The target is hydrolase phiM from Fungal sp.

Target sequence: MPGLRILCLHGQGSNTEIMKAQLGPITKLLKQNGVATFEWLEGTIPTEAGPGVSGVFEDEQSIREACEDLEDYLEENGPYDGILGFSQGSTLLAEFLCDFARRNPGNEPPCRCAIFMNGIPPYRMGDDEKPIIDYGLLEHFPSIPTLHVVGKKDFVYEYSTILQASTASAWATLIAHEKGHEISNDTRIVQKINSAFEQMSIRIALGC

Starting minibinder sequence: SNELRMRRIKKGDDYLVVLFEEDGFIIQYGNEEPERLSKEEAIEKLEELREEGKISEEDYEEVVEEIKEYQ

In silico complex, binder last:
């Protein structure tokens, strides 16, 4: 049987090629094991820093537009079993799922699991141009299985941990590696990710 | 499922979040960056927030007691 169909959201335009290569060992193993297949969101959804937004934090208008584009994309190309976000792609993923749930109470979520790699939570820009984590929005995160992969030396580590704690409304697991803001290709980490995807598949199949 | 213990306190439009980790604490308040802190540092941070009026005396005492009893 085919595994989970996963849509991937990249957070950095200039670094997308590097991130795809770093995901290579994960995607190859999971495909070989029949656990998951991966498709990449290309083109029109802005997952890079927009005008007036520094580094890893995008402005609110760009995120809102990206959520609308993602919803349209899923309608045209789905269904996907899960969505995977790296860095700012995690911000978009969390924003999208929470906003969808808030706007559509009682509806099934647009996907059945979510994967956050080196994730950054949804935020709003304050009056002093500093990001403020949007805990109110995170209260709407749907009850679907989640996997968080974090780097202990990542400059966003604390943000990733807050995101994990704020999205664990159903079965959830956290995999930590010893590196920075990067996707680990350590064999032990890759095997743990494979096992987590197997667990998510089981939970999805059982409706847990 | 490895859910991290989280204490979340809302005051006005600001949140204080304290995450209880195996070897420390993460504290995030308002628009400040989250900080990874030792037990002693976390208590000191909460004291500063109380002195600045950013958390109530009651919330301060409750969270500090939770931190002291953790582990």
């Amino acid at each position: 049987m085919p595994g989970l169909r996963i849509l991937c959201l990249h957070g950095q335009g200039s670094n997308t090629e590097i991130m795809k290569a770093q995901l290579g060992p994960i995607t190859k193993l999971l495909k070989q094991n029949g656990v998951a297949t991966f498709e990449w969101l290309e083109g029109t959804i802005p997952t890079e820093a927009g005008p007036g937004v520094s580094g890893v934090f995008e402005d609110e208008q760009s995120i809102r537009e990206a959520c609308e584009d993602l919803e349209d994309y899923l309608e045209e190309n789905g269904p996907y079993d899960g969505i995977l976000g790296f860095s700012q792609g995690s911000t978009l993923l969390a924003e999208f799922l929470c906003d969808f749930a808030r706007r559509n109470p009682g509806n099934e979520p647009p996907c059945r699991c979510a994967i956050f790699m080196n994730g950054i939570p949804p935020y709003r820009m304050g009056d002093d141009e500093k990001p403020i984590i949007d805990y109110g929005l995170l209260e709407h995160f749907p009850s679907i299985p989640t996997l968080h992969v974090v780097g202990k030396k990542d400059f966003v580590y604390e943000y990733s941990t807050i995101l994990q704690a704020s999205t664990a409304s159903a079965w959830a697991t956290l995999i930590a590696h010893e590196k920075g803001h990067e996707i680990s290709n350590d064999t032990r980490i890759v095997q743990k990710i494979n096992s987590a995807f197997e667990q998510m598949s089981i939970r999805i199949a059982l409706g847990c | 499922s490895n859910e991290l213990r989280m204490r979340r306190i809302k005051k006005g439009d600001d949140y204080l979040v304290v995450l209880f980790e195996e070897d420390g604490f993460i504290i995030q308040y308002g628009n400040e960056e989250p900080e990874r802190l030792s037990k002693e540092e976390a208590i000191e941070k909460l004291e500063e927030l109380r002195e600045e009026g950013k958390i109530s005396e009651e919330d301060y005492e409750e969270v500090v007691e939770e931190i002291k009893e953790y582990q």

All structures and binding effects here are computed predictions, and none has been checked by experiment.

## Variant 1: Q28P

In the starting design, our first template, binder Q28 lies on the third strand, touching target I133, Y135 and I162 and hydrogen bonding to Y135. What does proline do here?

Result: Predicted affinity falls sharply, and no reliable binding pose emerges. Proline lacks a backbone NH and probably disrupts the strand.

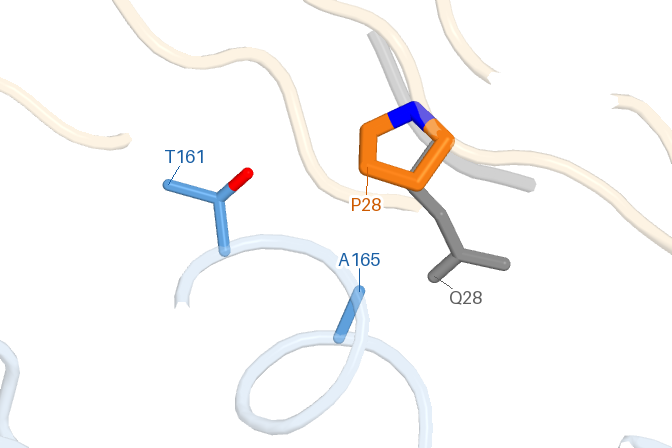
Q28P with target T161 and A165, the old binder overlaid on the new pose (old side chain gray, new orange, target residues blue). These views use one predicted model apiece and draw its polar contacts as dashes; the text goes by what most predictions agree on, which may be fewer bonds.

## Variant 2: R36E

Binder R36, on the fourth strand, rests against target Y157 and E158. What follows from reversing its charge?

Result: The mutation is predicted to be very harmful, leaving the binder's placement uncertain. Repulsion from target E158 is a likely cause.

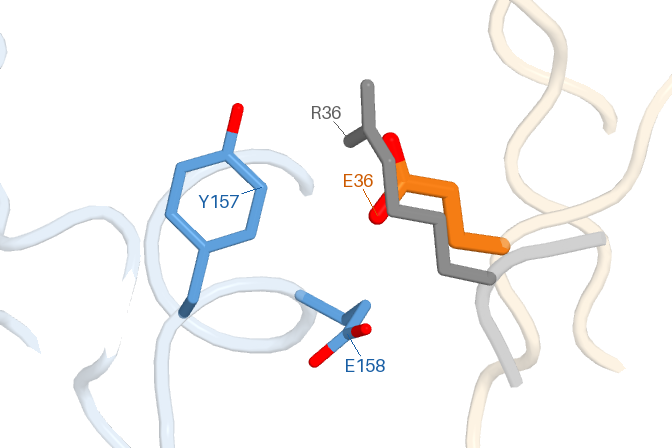
R36E with target Y157 and E158.

## Variant 3: Q28H

How does histidine compare with binder Q28 against target I133, Y135 and I162?

Result: The swap is predicted to be harmless, and the template stays. Histidine keeps all three contacts and the hydrogen bond to target Y135, which may explain the tie despite small rearrangements elsewhere.

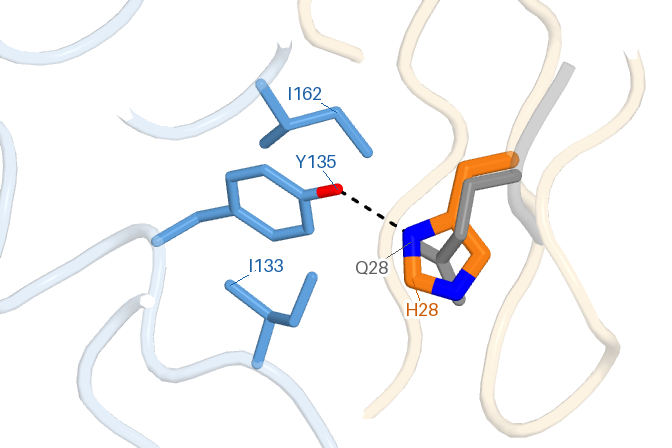
Q28H with target I133, Y135 and I162.

## Variant 4: Y15M, N31D, R36N

Binder Y15, on the second strand, touches target Y135. Binder loop residue N31 hydrogen bonds to target D128 and touches K130 and I132, while binder R36 meets target Y157 and E158. What if all three change?

Result: Predicted affinity holds about level, and the template stays. Binder M15 still touches target Y135, binder D31 meets target K130 but sits near the like charge of D128, and binder N36 keeps only target E158. The remaining contacts may suffice, or opposing effects may cancel.

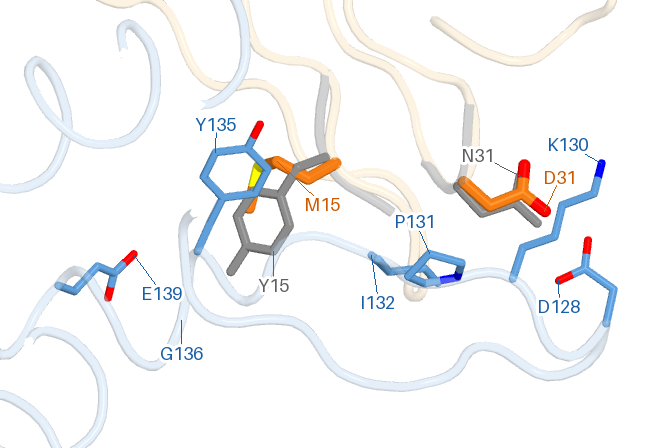
N31D and Y15M with target residues including D128, K130, I132 and Y135.

## Variant 5: Q28I, E33K, P34V

Binder Q28 contacts target I133, Y135 and I162. In the following loop, binder E33 grazes target Y159, and binder P34 lies against target E158, Y159 and I162. How do two branched hydrophobic residues and a charge reversal fare?

Result: This variant is far inferior by the score, with no dependable pose. Losing the polar group at binder position 28 or the rigid proline could be responsible.

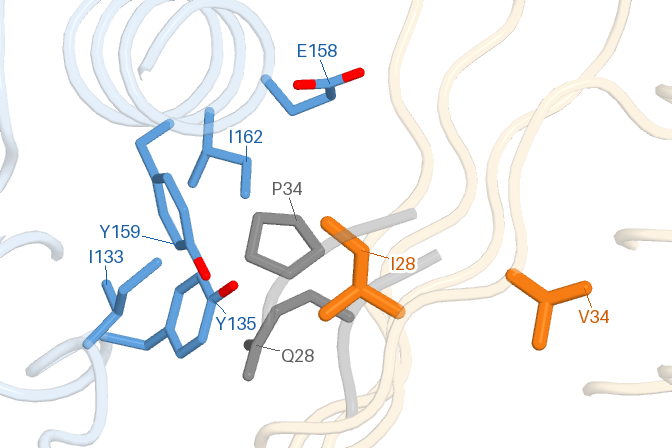
Q28I and P34V with target I133, Y135, E158, Y159 and I162.

## Variant 6: Q28N

Binder Q28 reaches target I133, Y135 and I162. What if its side chain is one carbon shorter?

Result: Predicted affinity increases, and Q28N enters the template. Asparagine gives up the packing but keeps the hydrogen bond to target Y135. Binder L19 now touches target A165, and binder I26 touches target I162, suggesting that the shorter amide lets the sheet settle against the target helix.

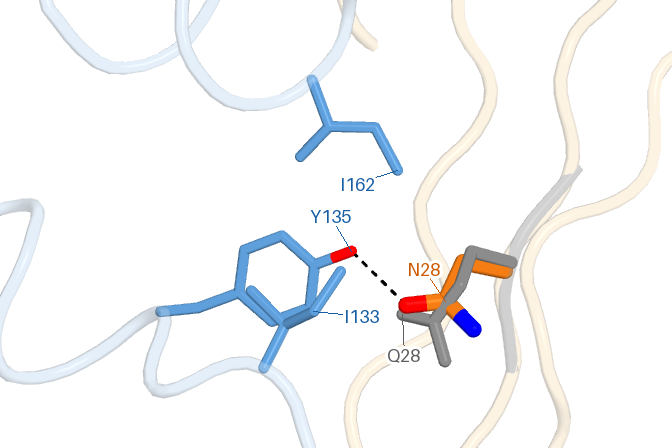
Q28N with target I133, Y135 and I162.

## Variant 7: L4F

Binder L4, in the N-terminal loop, only brushes target Q164 and A165. Does an aromatic ring change anything?

Result: Predicted affinity barely moves, so leucine stays. The ring finds no lasting partner, and binder M6 and L19 lose contact with target A165. Position 4 seems to contribute little here.

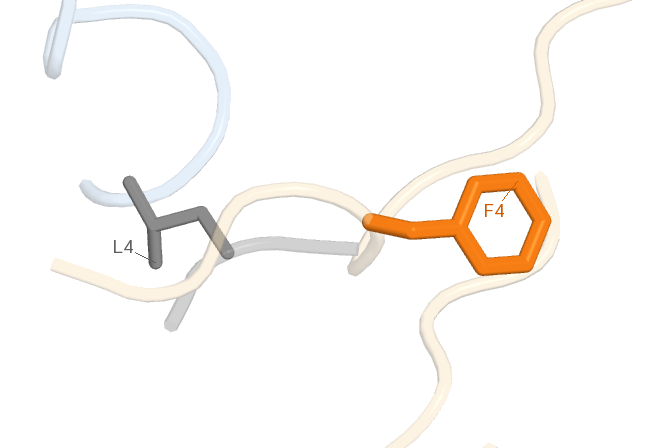
L4F with the old binder overlaid on the new pose and no target residue near enough to draw.

## Variant 8: E21R

Binder E21, on the second strand, touches and hydrogen bonds to target Y157. Does the sign of its charge matter?

Result: The reversal is predicted to be harmless but is not carried forward. Arginine also hydrogen bonds to target Y157, plausibly because a tyrosine hydroxyl can both donate and accept. Elsewhere, binder M6 gains contact with target Y135, and binder Y15 bonds to target E139.

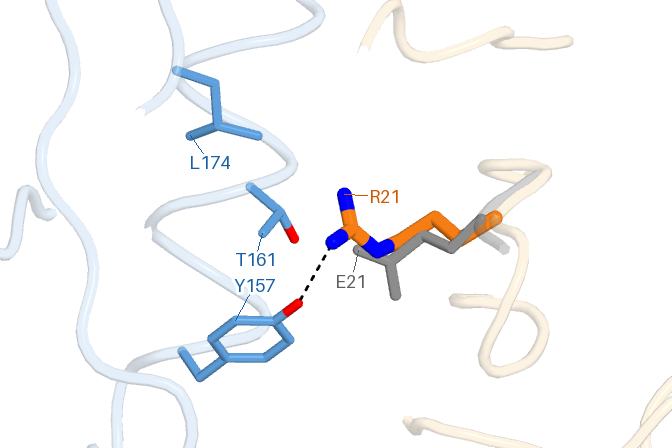
E21R with target Y157, T161 and L174.

## Variant 9: L19F, N28S, N31H

Binder L19, on the second strand, nestles against target T161, I162 and A165. Binder N28 hydrogen bonds to target Y135, and binder N31 touches target K130 and I132. What do two rings and a serine do?

Result: Predicted affinity decreases greatly, and the binder cannot be placed reliably. Phenylalanine may crowd the target helix, or serine may fall short of target Y135, but the causes cannot be separated.

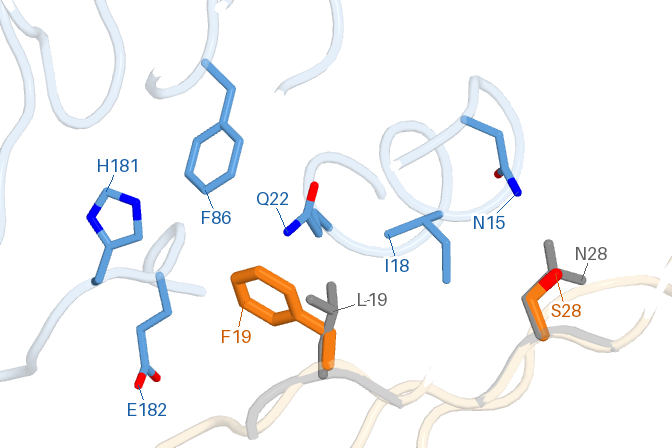
L19F and N28S, the old binder overlaid on the new pose, with target N15, I18, Q22, F86, H181 and E182.

## Variant 10: Y15L, N31R, R36W

Binder Y15 touches target Y135, binder N31 meets target K130 and I132, and binder R36 lies along target Y157 and E158. How does replacing them together turn out?

Result: The variant is inferior by the score. The new side chains keep those partners except target K130, but the pose shifts. Binder N2 gains hydrogen bonds to the backbone of target A165 and A168, while binder E21 loses its bond to target Y157. The shift may cost more than it returns.

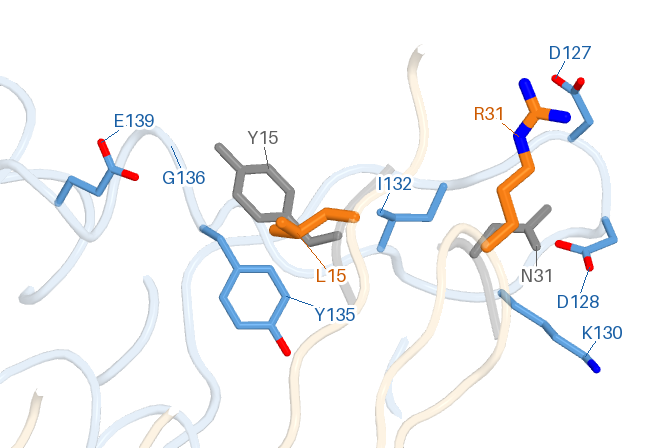
N31R and Y15L with target residues including K130, I132 and Y135.

## Variant 11: L19F, N28L, R36Y

Binder L19 contacts target T161, I162 and A165, binder N28 bonds to target Y135, and binder R36 touches target Y157 and E158. What happens with a more aromatic, less polar face?

Result: The combination is predicted to be very harmful and yields no trustworthy pose. A leucine side chain cannot hydrogen bond, and phenylalanine may be too bulky, though neither is tested alone.

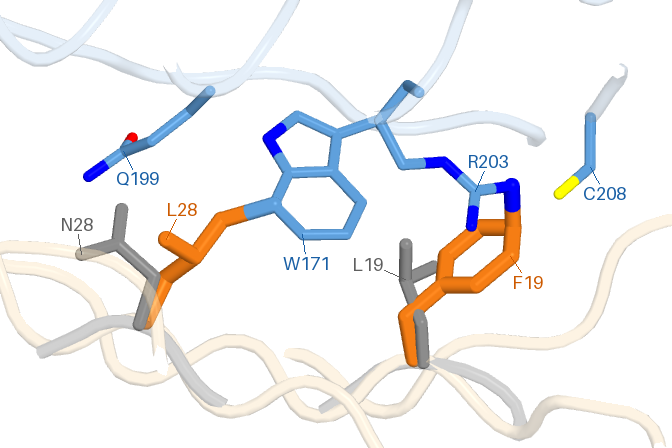
L19F and N28L, the old binder overlaid on the new pose, with target W171, Q199, R203 and C208.

## Variant 12: R8K

Binder R8, on the first strand, lies against target E139 and forms a salt bridge with it. How does lysine compare?

Result: Predicted affinity rises, and R8K joins the template. Lysine keeps the salt bridge and also rests on target Y135. Its slimmer tip probably lets it pair with the acid while its carbon chain covers the ring.

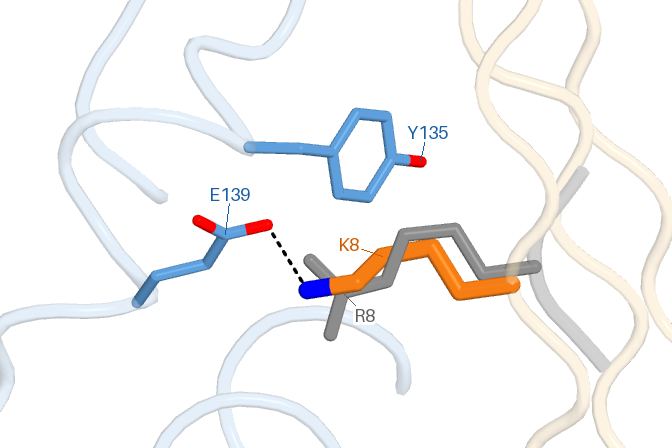
R8K with target Y135 and E139.

## Variant 13: L4I, R5K, E21M

Binder L4 skims target T161, Q164, A165 and L174, while its loop neighbor R5 has no lasting target contact. Binder E21 hydrogen bonds to target Y157. What comes of two conservative swaps and the removal of a charge?

Result: The variant is superior by the score and becomes the template. Binder I4 rests on target Q164, K5 remains free, and binder M21 trades the hydrogen bond for contact with target T161. Added packing along the helix may explain the gain, but no single mutation can be credited.

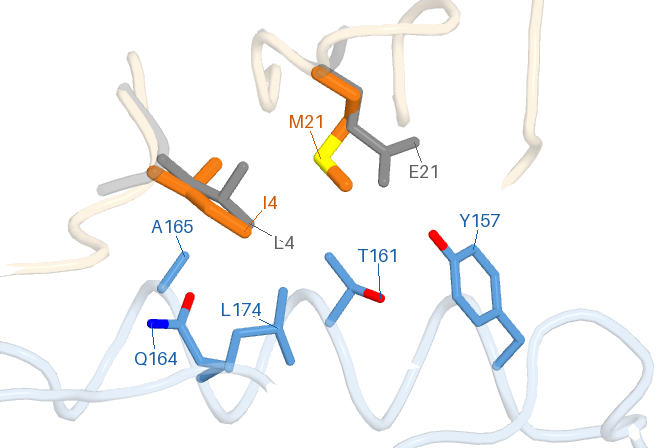
L4I and E21M with target Y157, T161, Q164, A165 and L174.

## Variant 14: R36W

Binder R36 touches target Y157 and now forms a salt bridge with E158. What does tryptophan do on its own?

Result: Predicted affinity is essentially unchanged, and arginine stays. Tryptophan keeps only target Y157, while binder S1 and N31 gain contacts with target W171 and K130, respectively. The salt bridge appears replaceable.

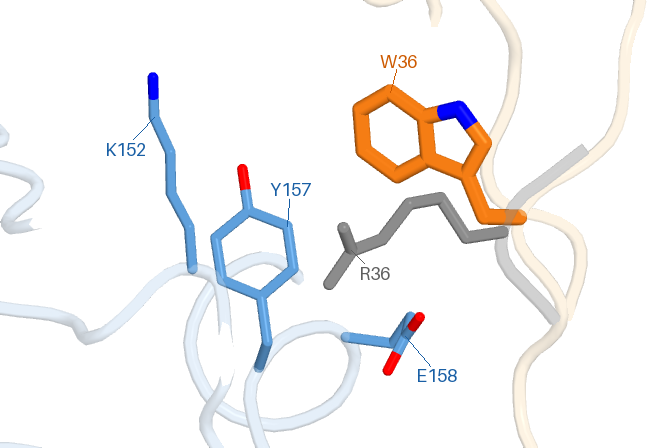
R36W with target K152, Y157 and E158.

## Variant 15: I67V

Binder I67, in the second helix, makes no persistent target contact. Does trimming one carbon matter?

Result: The mutation is predicted to be harmless, and the template stays. Valine also has no target partner, consistent with the lack of effect.

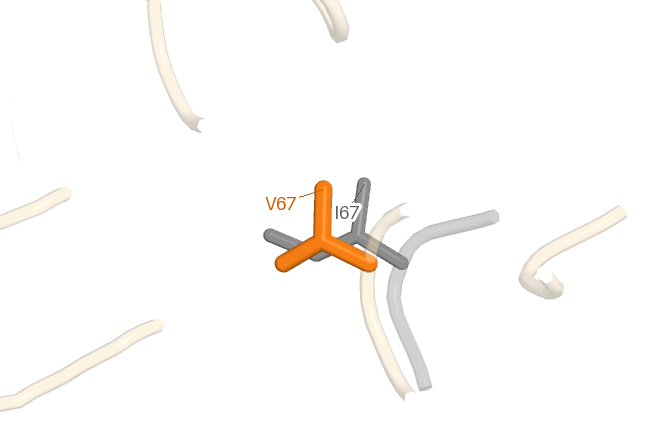
I67V, with no target residue near enough to draw.

## Variant 16: I4A, M6V, L19F

Binder I4 touches target Q164, binder M6 on the first strand touches target A165, and binder L19 meets target T161, I162 and A165. What if two shrink while the third grows?

Result: Predicted affinity falls steeply. Binder A4 and V6 merely graze target A165, and binder F19 loses target T161. Binder K8 and P34 also lose their packing against target Y135 and E158, respectively, suggesting a looser fit across the interface.

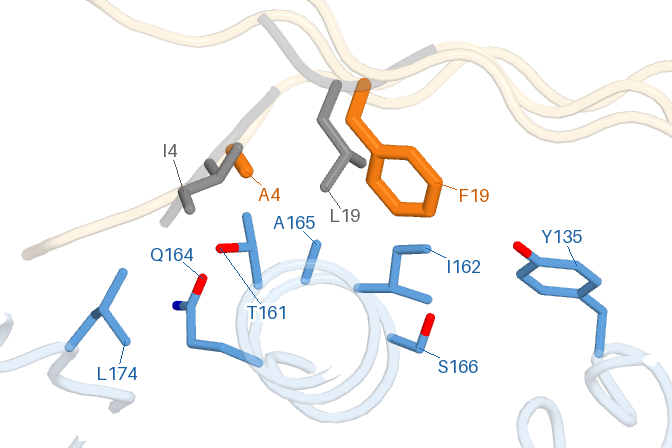
L19F and I4A with target residues including T161, I162, Q164 and A165.

## Variant 17: K11T

Binder K11, on the first strand, has no stable target partner. What does threonine do there?

Result: Predicted affinity decreases, although threonine likewise stays off the target. Binder N2 loses its backbone hydrogen bond to target Q164, while binder S1 gains bonds to target W171 and A172. These contacts do not clearly explain the decline.

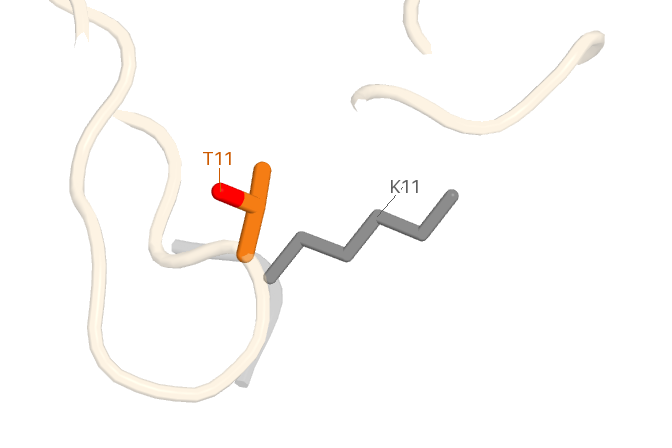
K11T, with no target residue near enough to draw.

## Variant 18: K11T, E33K, I67V

Binder K11 and I67 lack lasting target contacts, and binder E33 only brushes target Y159. How do these mutations behave together?

Result: The set is predicted to be slightly helpful, and all three enter the template. Their own contacts are unchanged, but binder N28 gains target I162 and binder N31 gains target K130. The small benefit may be indirect, and the contacts leave unclear why K11T is tolerated here.

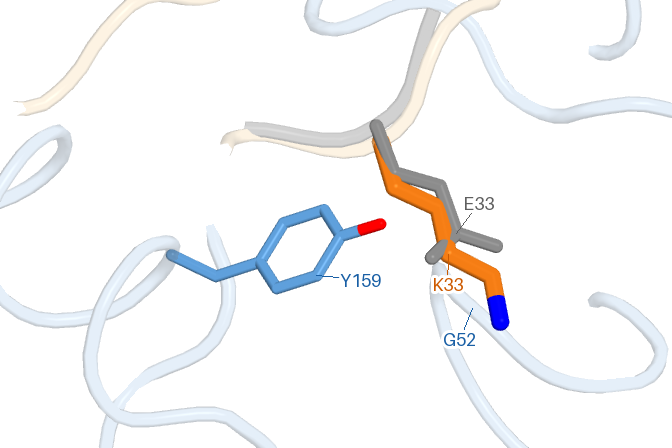
E33K with target G52 and Y159.

## Variant 19: S1V, P34F, R36K

Binder S1, at the N terminus, touches target W171, and binder P34 lies against target E158, Y159 and I162. Binder R36 touches target Y157, pairs with E158 and hydrogen bonds to the K152 backbone. What if all three are replaced?

Result: The variant is far inferior by the score. Binder V1 just grazes target L174, binder F34 has no lasting partner, and binder K36 keeps only the salt bridge. Despite new contacts near the N terminus, binder K8 loses its bridge to target E139, and binder L19 loses target T161 and A165. Replacing proline may reshape the loop and unseat the sheet, though that effect is not isolated.

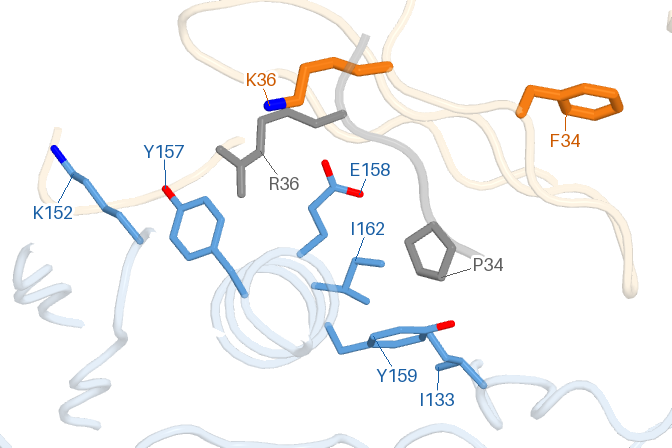
R36K and P34F with target I133, K152, Y157, E158, Y159 and I162.

## What the predictions favor

The best design is variant 18, carrying L4I, R5K, R8K, K11T, E21M, Q28N, E33K and I67V. Its predicted affinity is far above that of the start, and its interface is modeled with confidence.

Final sequence: SNEIKMRKIKTGDDYLVVLFMEDGFIINYGNEKPERLSKEEAIEKLEELREEGKISEEDYEEVVEEVKEYQ

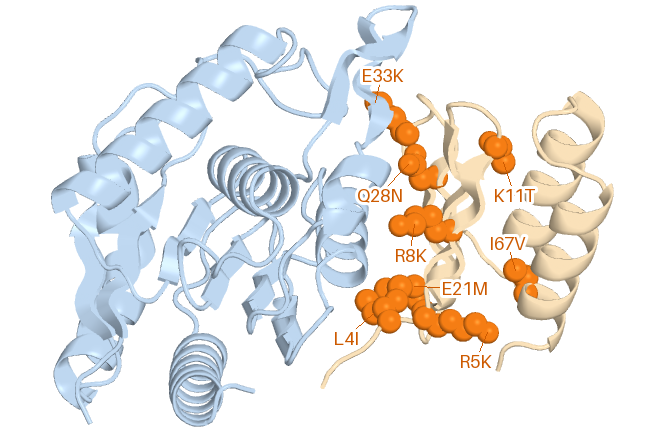
The final complex, with the target pale blue, the binder pale orange and side chains that differ from the start as orange spheres.

The predictions favor a binder sheet that covers target Y135 and the helix from Y157 to A165. Binder Y15 and V17 pack against target Y135, joined by the two residues that individually raise predicted affinity: N28, a short amide that hydrogen bonds to it, and K8, which also pairs with target E139.

Along the helix, the predictions favor medium-sized hydrophobic side chains. Binder M6, L19, M21 and I26 together cover target T161, I162 and A165, and binder P34 fits against target E158, Y159 and I162. Beside target Y157, binder position 36 accepts arginine or tryptophan.

The clearest things to avoid in the binder are proline at position 28 and a negative charge at 36. The predictions also disfavor phenylalanine at 19, hydrophobic residues at 28 and replacement of P34, although that evidence comes only from combined mutations.